Mutations in a minibinder against an integrase core domain-containing protein

The target was an integrase core domain-containing protein from Alphaproteobacteria.

Target sequence: MRRENPTYGKEKISIILKRDHGQILNESTVGRLFNHLKLKGLIVNSPSDLRTKRKRNFKGHAKPWTFKDYKTMRLGERVQIDHMTVTKNGICFKHFQAWERRSKFIDTSVYAHAKSSSAKRFLLEFVKQAPFKIHSIQVEGRSEFMAKFEEACEDLGIPLIVLPPKKSTYNGGVERGNRIFREEFYNKNNLLADSIGSMRFELSQAVLKYNSYRPHRALKGLTPLQYIHSHILEAS

Starting binder sequence: MKEELNRLANEVMDAESEAELNRNFAKLMRYIQEQHESGALSADMHQDFVRLAKYIYMAQMSAIREARQ

Predicted starting complex, target first:
């Protein structure tokens, strides 16, 4: 299933202002008024209230998205990251996924919440485990990719590139990867993990199998790991 | 160098026990380090091979442990 277009403004877009002040504000005044009201203590923060249409304004650590011809991209040039919510065995999991276009390489993990601290933890583990250098990261403009995640990208020296709202289809690789895991991993009847830790372990094993054993027609029958191996050997 | 890197990486991927895996991984890592110290691998290529070797090790360790269960 495809996830597009409601990524901005889908939350209770004016509810924080409506609960406190009964107003809906346009784009040109939101930033200045929002900061002014916060300084005066007139509005409260909640995760849903912070997901207004204007939350895409990253604090100087992120770069606007630009198109790049995928045929000219090197390994690791632009990794797509996103998350999805999965319910399994009575527990709600926040599944984060990274996808690399050249190799079709995937990394994943799960968390109880889709906060920027969760996204940061995922990033740090992904950078540690990825079998290639990560040259940039592409995300949609969502709150979990701000604050701590944005700061972690800067600390690592990895440019963070944010998709505009109407270009969400350019994250289609990570979305297809999410569908693969939803359909092939999470739907298995013998997946009995019922905690974050046990699910994270089971998912980590499935990711290793995907990268090591899943052949791809786009890779001329190679697995992601085989492709990365041959690419690095050719470059040496 | 390329042929030896490939051979050593395949030995890691073909290991059938944890002890064999650890030995083969150590050989691969030593060879990668030697090629970097001699100047045959640039700093960037050295890091690329280190990342790859560690991922292959983790994947094969997982496969060995699963086969024992």
């Amino acid at each position: 299933m495809r996830r597009e277009n409601p990524t901005y403004g889908k939350e209770k877009i004016s509810i924080i202002l409506k609960r406190d002040h009964g107003q809906i504000l346009n784009e040109s005044t939101v930033g200045r008024l929002f900061n002014h009201l916060k300084l005066k203590g007139l509005i409260v923060n909640s995760p849903s209230d912070l997901r207004t249409k204007r939350k895409r304004n990253f604090k100087g650590h992120a770069k606007p998205w630009t198109f790049k011809d995928y045929k000219t991209m090197r390994l690791g040039e632009r990794v797509q990251i996103d998350h999805m919510t999965v319910t399994k065995n009575g527990i709600c999991f926040k599944h984060f996924q990274a996808w690399e276009r050249r190799s079709k390489f995937i990394d994943t993990s799960v968390y109880a919440h889709a906060k920027s601290s969760s996204a940061k933890r995922f990033l740090l583990e992904f950078v540690k485990q990825a079998p290639f250098k990560i040259h940039s990261i592409q995300v949609e403009g969502r709150s979990e990719f701000m604050a701590k995640f944005e700061e972690a990208c800067e600390d690592l020296g990895i440019p963070l590139i944010v998709l505009p709202p109407k270009k969400s289809t350019y994250n289609g690789g990570v979305e297809r990867g999410n569908r693969i895991f939803r359909e092939e991993f999470y739907n298995k009847n013998n997946l009995l993990a019922d905690s974050i830790g046990s699910m994270r372990f089971e998912l980590s094993q499935a990711v290793l199998k995907y990268n090591s054993y899943r052949p791809h027609r786009a890779l001329k029958g190679l697995t992601p790991l085989q492709y990365i191996h041959s690419h690095i050997l050719e470059a040496s | 160098m390329k042929e030896e890197l490939n051979r050593l990486a395949n030995e890691v991927m073909d290991a059938e026990s944890e002890a064999e895996l650890n030995r083969n991984f150590a050989k691969l890592m030593r060879y990668i380090q030697e090629q970097h110290e001699s100047g045959a691998l640039s700093a960037d290529m050295h890091q690329d091979f280190v990342r790859l070797a560690k991922y292959i090790y983790m994947a094969q360790m997982s496969a060995i442990r699963e086969a024992r269960q």

All structures and effects on binding described here were computed predictions, not laboratory measurements.

The first step made the binder mutation K2->E in helix 1, which was predicted to diminish binding greatly. K2 had rested against the target's L233 and S236 and hydrogen-bonded to the backbone of E234. The variant could not be placed reliably on the target, so its contacts were unknown, though a negative charge beside the target's E234 may have been unfavorable. The starting design remained the reference, the best design so far and the one on which the next step was built.

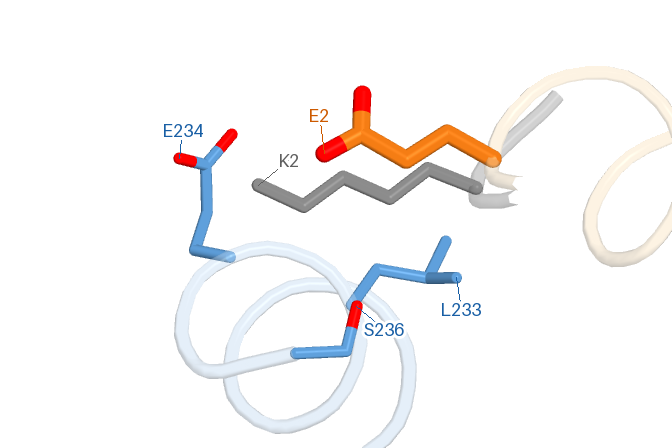
K2->E near target L233, E234 and S236, with the variant laid onto the earlier pose, the old side chain in gray, the new one in orange and target residues in blue. Dashes in these pictures mark polar contacts in a single prediction; the discussion ignores those that don't recur across predictions.

M58->K and R68->Q, made together in helix 3, were predicted to boost binding, and this variant became the reference. M58 had leaned on the target's L208. The lysine kept that contact and added a hydrogen bond to the target's Q129, as suits a hydrocarbon stem with a polar tip. Binder position 68 had no persistent contact before or after. This step alone could not apportion the gain.

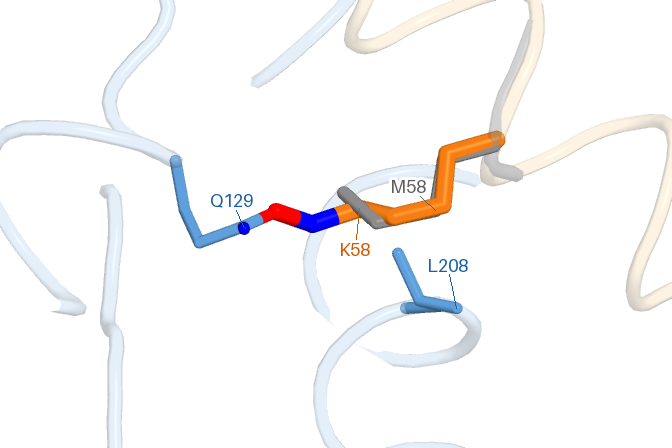
M58->K with target Q129 and L208.

Reversing one of those mutations, K58->M, left predicted binding about the same. The bond to target Q129 disappeared and the methionine only grazed L208, so that bond was probably worth little. This shifted attention to the binder's Q68, although its contacts offered no explanation for a gain. The reference kept both K58 and Q68.

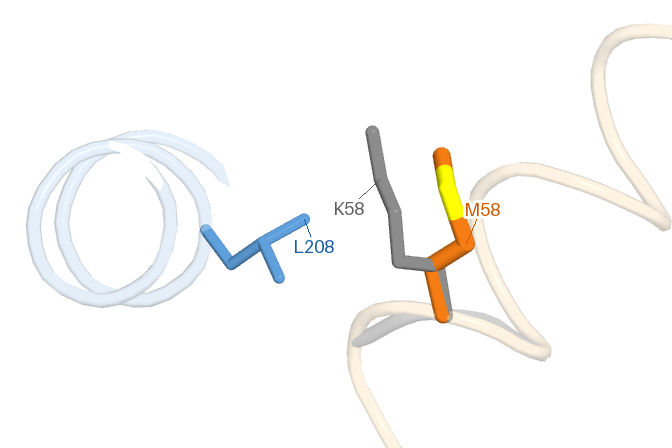
K58->M beside target L208, with the old binder laid onto the new pose.

Next came D48->P with L52->F, both in helix 3, for no appreciable change in predicted binding. Position 48 traded the target's I232 for F132 and K133, while the larger ring at 52 kept target H229 and I232 and also reached P131, L225 and I228. Elsewhere, binder D44 gained a salt bridge to target K133 and binder M13 met H229, but the binder's K2, M45 and R51 each lost a contact. Gains and losses may have cancelled, and proline can also strain a helix. Neither mutation was kept.

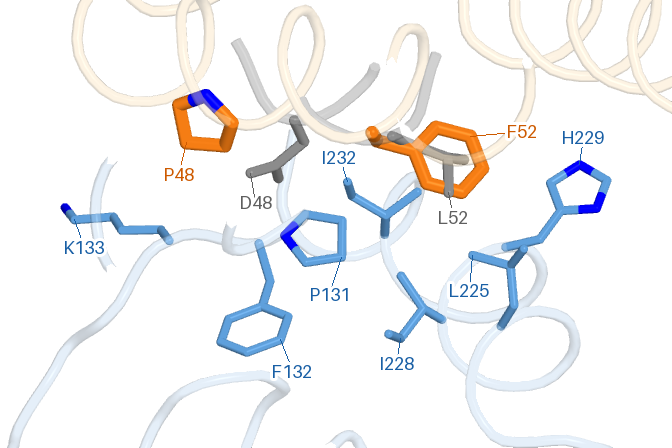
D48->P and L52->F with target P131, F132, K133, L225, I228, H229 and I232.

F49->H, in helix 3, was predicted to boost binding greatly. The phenylalanine had lain against I232, L233 and S236 at the target's C-terminal end. Histidine stayed on I232 and formed a hydrogen bond to S236, and the binder's M1 also settled against that serine. A smaller, polar ring probably suited this spot, where a hydrophobic helix face gave way to a polar tail. H49 was carried forward in the new reference.

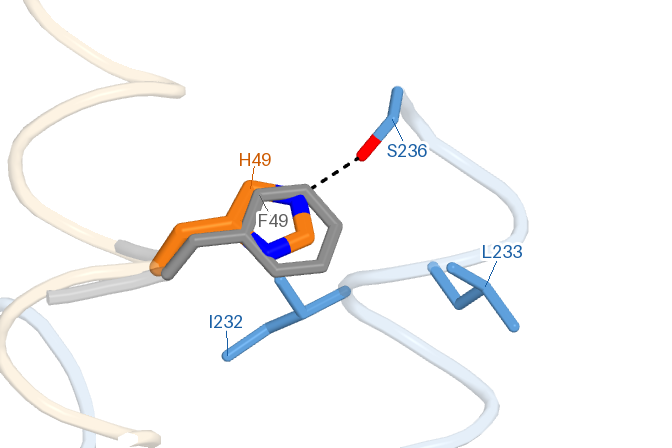
F49->H with target I232, L233 and S236.

On this background, K58->M made essentially no difference to predicted binding. Methionine touched both Q129 and L208 of the target but could not supply the lysine's hydrogen bond. Covering L208, which either long side chain could do, seemed to be enough, and the reference stayed as it was.

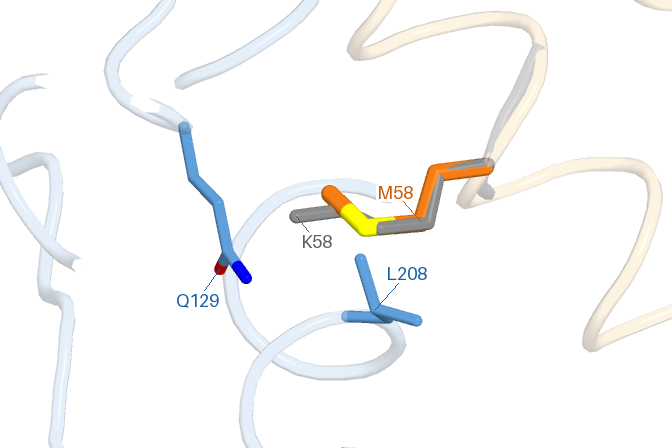
K58->M with target Q129 and L208.

One residue further along helix 3, A59->I also left predicted binding about level. The alanine had only brushed the target's L208 and S212, whereas isoleucine sat against both and reached L225. However, the binder's Y55 lost its own contact with L225, so the added bulk may simply have redistributed the packing. A59 was retained.

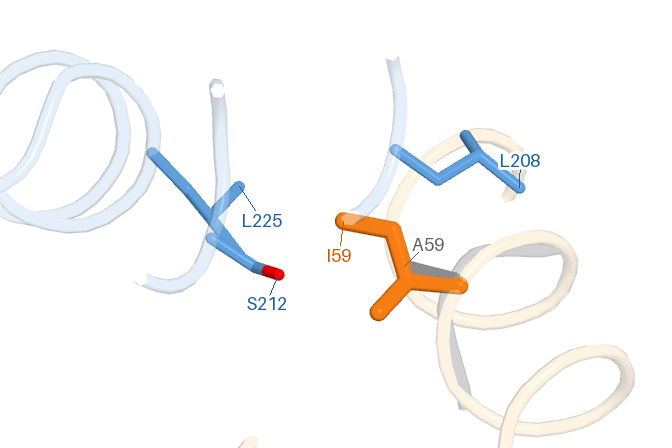
A59->I with target L208, S212 and L225.

The pair N6->Q and H49->F was predicted to diminish binding sharply and was dropped. In helix 1, N6 had hydrogen-bonded to the target's H229, while the longer glutamine touched H229 and L233 without that bond. Phenylalanine at 49 lay on target I232 and L233 but gave up the bond to S236, which also lost its contact with binder M1. The binder's R51 moved from target F132 and K133 to A130 and the backbone of V127 and K128. The loss fitted the earlier advantage of histidine, though the share due to Q6 could not be separated.

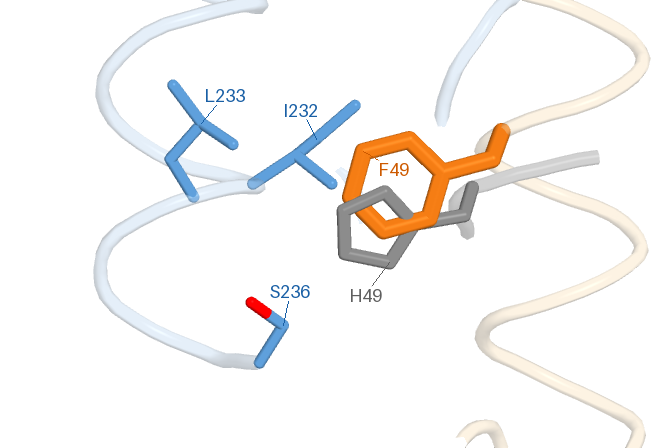
H49->F with target I232, L233 and S236.

With L52->R, predicted binding diminished. The leucine had sat against the target's H229 and I232, and arginine kept both contacts while adding a hydrogen bond to H229. The contacts alone therefore did not explain the loss. One possibility was that partly burying a charge beside I232 cost more than the new bond returned. Leucine stayed in the reference.

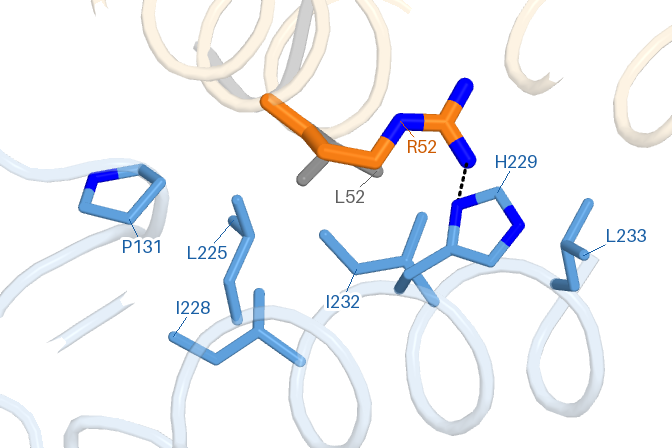
L52->R among target P131, L225, I228, H229, I232 and L233.

Combining H36->Y with K58->M gave much the same predicted binding as the reference, and neither was adopted. Position 36, in helix 2, made no lasting contact with the target as either residue. M58 again touched target Q129 and L208 without the hydrogen bond, in keeping with its earlier behavior.

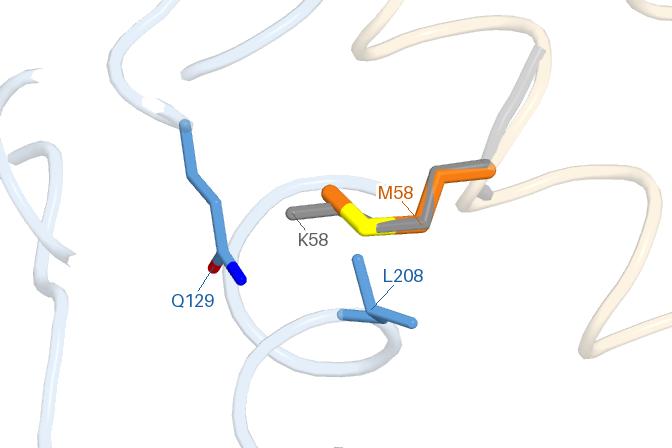
K58->M beside target Q129 and L208.

H49->F together with A63->D was predicted to diminish binding by a large margin. F49 contacted target I232, L233 and S236 but lacked the hydrogen bond to the serine. Further along helix 3, A63 had scarcely reached the target's Y213, and aspartate now lay against it and hydrogen-bonded to it. A cost from D63 could not be excluded, but both steps that restored F49 had fared badly, which pointed to the missing histidine. The reference was unchanged.

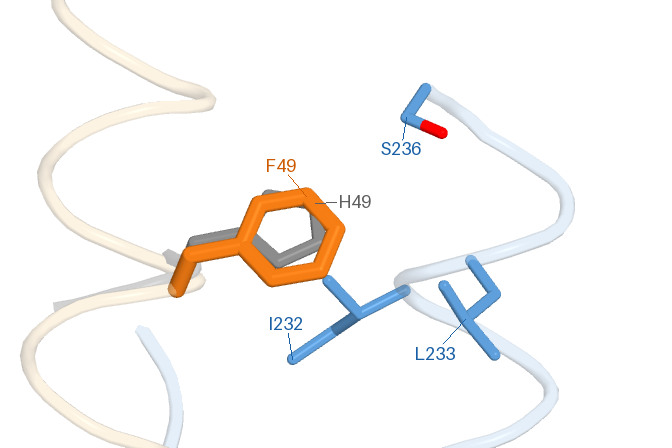
H49->F beside target I232, L233 and S236.

The mutation I56->R, in helix 3, diminished predicted binding and was not kept. Isoleucine had covered the target's L225, and arginine left it for H229. The binder's Q60 and A63 picked up contacts with target Y213, but its K2 lost S236 and its R51 lost F132 and K133. The long, charged side chain may have fitted poorly beside L225 and shifted the way the binder sat.

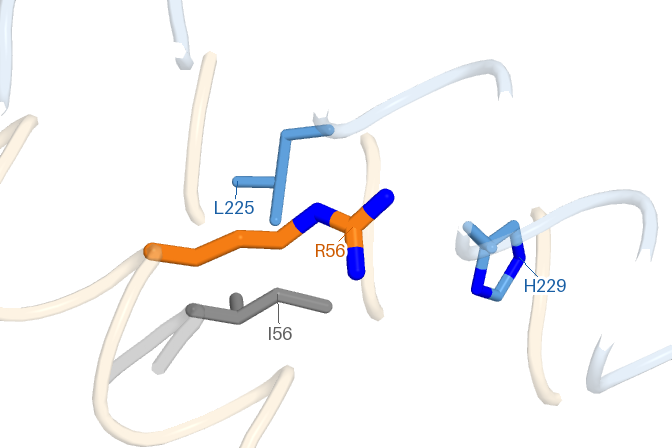
I56->R with target L225 and H229.

In helix 1, L5->W was predicted to diminish binding severely. Leucine had rested on the target's L233. Tryptophan still did, and it also touched and hydrogen-bonded to H229. Around it, however, binder K2 lost its bond to the target's E234 backbone and its contact with S236, and binder M45 came off I232. The bulky indole probably pushed the binder away from the end of the target helix, and L5 was retained.

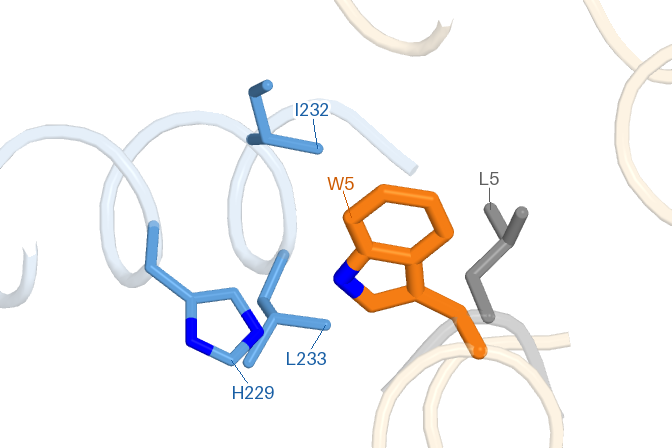
L5->W with target H229, I232 and L233.

Predicted binding held about steady with M45->R, in helix 3. Methionine had touched the target's I232, A235 and S236, and arginine kept A235 and S236. The contact with I232 thus seemed dispensable from this position, perhaps because it lay at the rim, where a charged tip could remain in water. The reference kept M45.

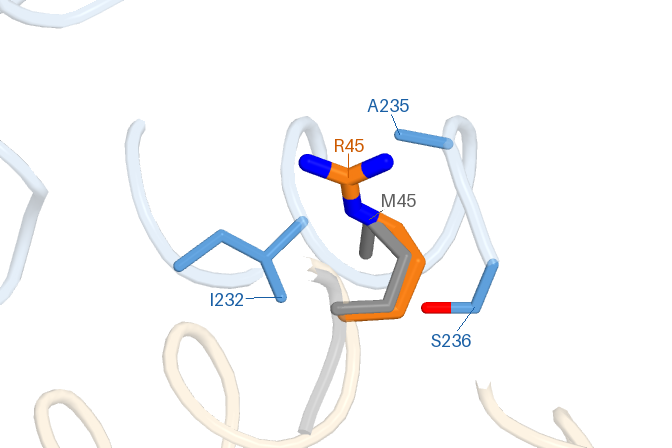
M45->R with target I232, A235 and S236.

N22->D paired with M45->K likewise had little effect on predicted binding. Position 22, in helix 2, had no stable contact with the target in either form, and lysine at 45 touched only target A235. This supported the view that position 45 was permissive, and neither mutation was carried forward.

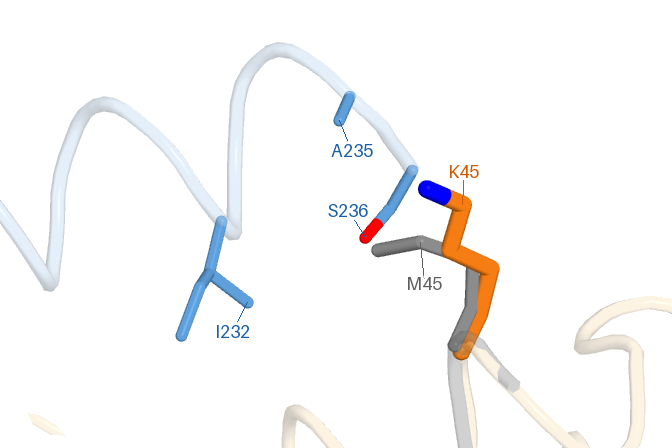
M45->K with target I232, A235 and S236.

When K2->S was combined with L52->R, predicted binding diminished greatly. The short serine still touched target L233 but lost S236 and the hydrogen bond to the E234 backbone. R52 bonded to target H229 but left I232, as did the binder's M45 and D48. Binder N6 gained packing against H229, while M1 lost S236. The drop was larger than with L52->R alone, suggesting that removing the lysine added a cost of its own. The reference stood.

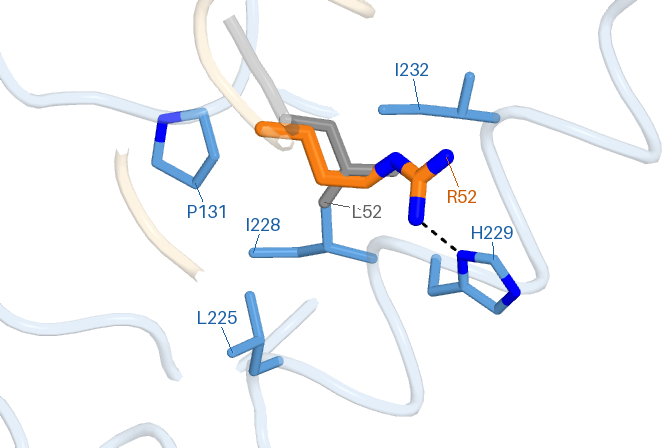
L52->R among target P131, L225, I228, H229 and I232.

I56->Q with K58->M was predicted to boost binding, and both entered the reference. Glutamine lay against the target's L225 as isoleucine had, and methionine kept target L208 while giving up the bond to Q129. Because K58->M alone had been neutral on the same background, the gain most likely came from Q56, though its contacts did not show why. An uncharged amide might have suited a partly exposed site while its stem still covered L225, which arginine had not done.

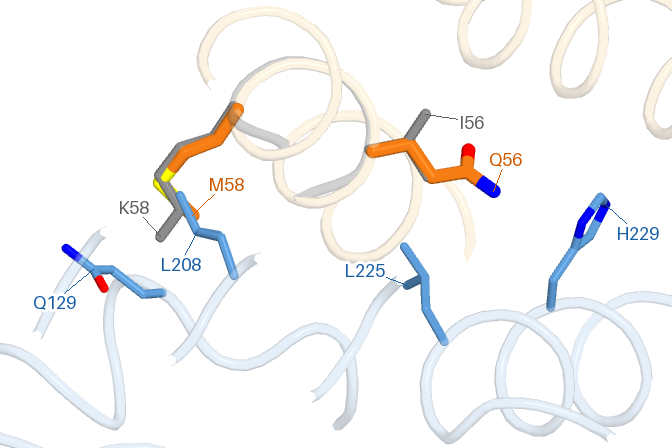
I56->Q and K58->M with target Q129, L208, L225 and H229.

That variant was the best overall. It differed from the start by F49->H, I56->Q and R68->Q, with position 58 back at methionine. Its interface was modelled with confidence, and it was predicted to bind far better than the starting design.

Final binder sequence: MKEELNRLANEVMDAESEAELNRNFAKLMRYIQEQHESGALSADMHQDHVRLAKYQYMAQMSAIREAQQ

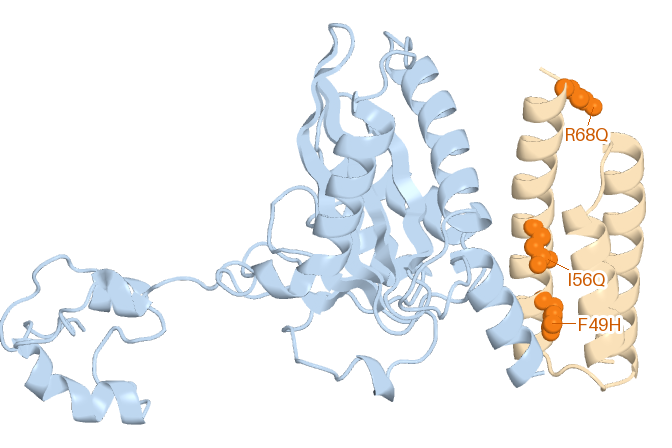
The whole final complex, with the target in pale blue, the binder in pale orange and the side chains that differ from the start as orange spheres.

Taken together, the predictions favored a binder that held the target's C-terminal helix and tail, from L225 to S236, with helices 1 and 3. The clearest preference was for histidine over phenylalanine at binder position 49, where it could touch target I232 and hydrogen-bond to S236. In helix 1 they favored lysine at 2 and a modestly sized leucine at 5, both against target L233, and the best design kept N6 bonded to H229. Uncharged side chains did best at 52 and 56, with leucine against target H229 and I232 and glutamine against L225.

The rest of helix 3 extended the modelled interface through residues that were never varied, so their importance was inferred from contacts alone. Binder R51 lay along the target's P131 to K133 loop, and Y55 sat among target F105, P131, L208 and L225 while bonding to N211. Binder S62 bonded to target Q205, and E66 formed a salt bridge with target K209. Among the varied positions, 58 accepted methionine or lysine over target L208, and 45 accepted methionine, arginine or lysine. The predictions argued against glutamate and probably serine at 2, tryptophan at 5, phenylalanine at 49 and arginine at 52 or 56. They also gave no reason to pursue an extra hydrogen bond to the target's H229 at the price of added bulk or charge.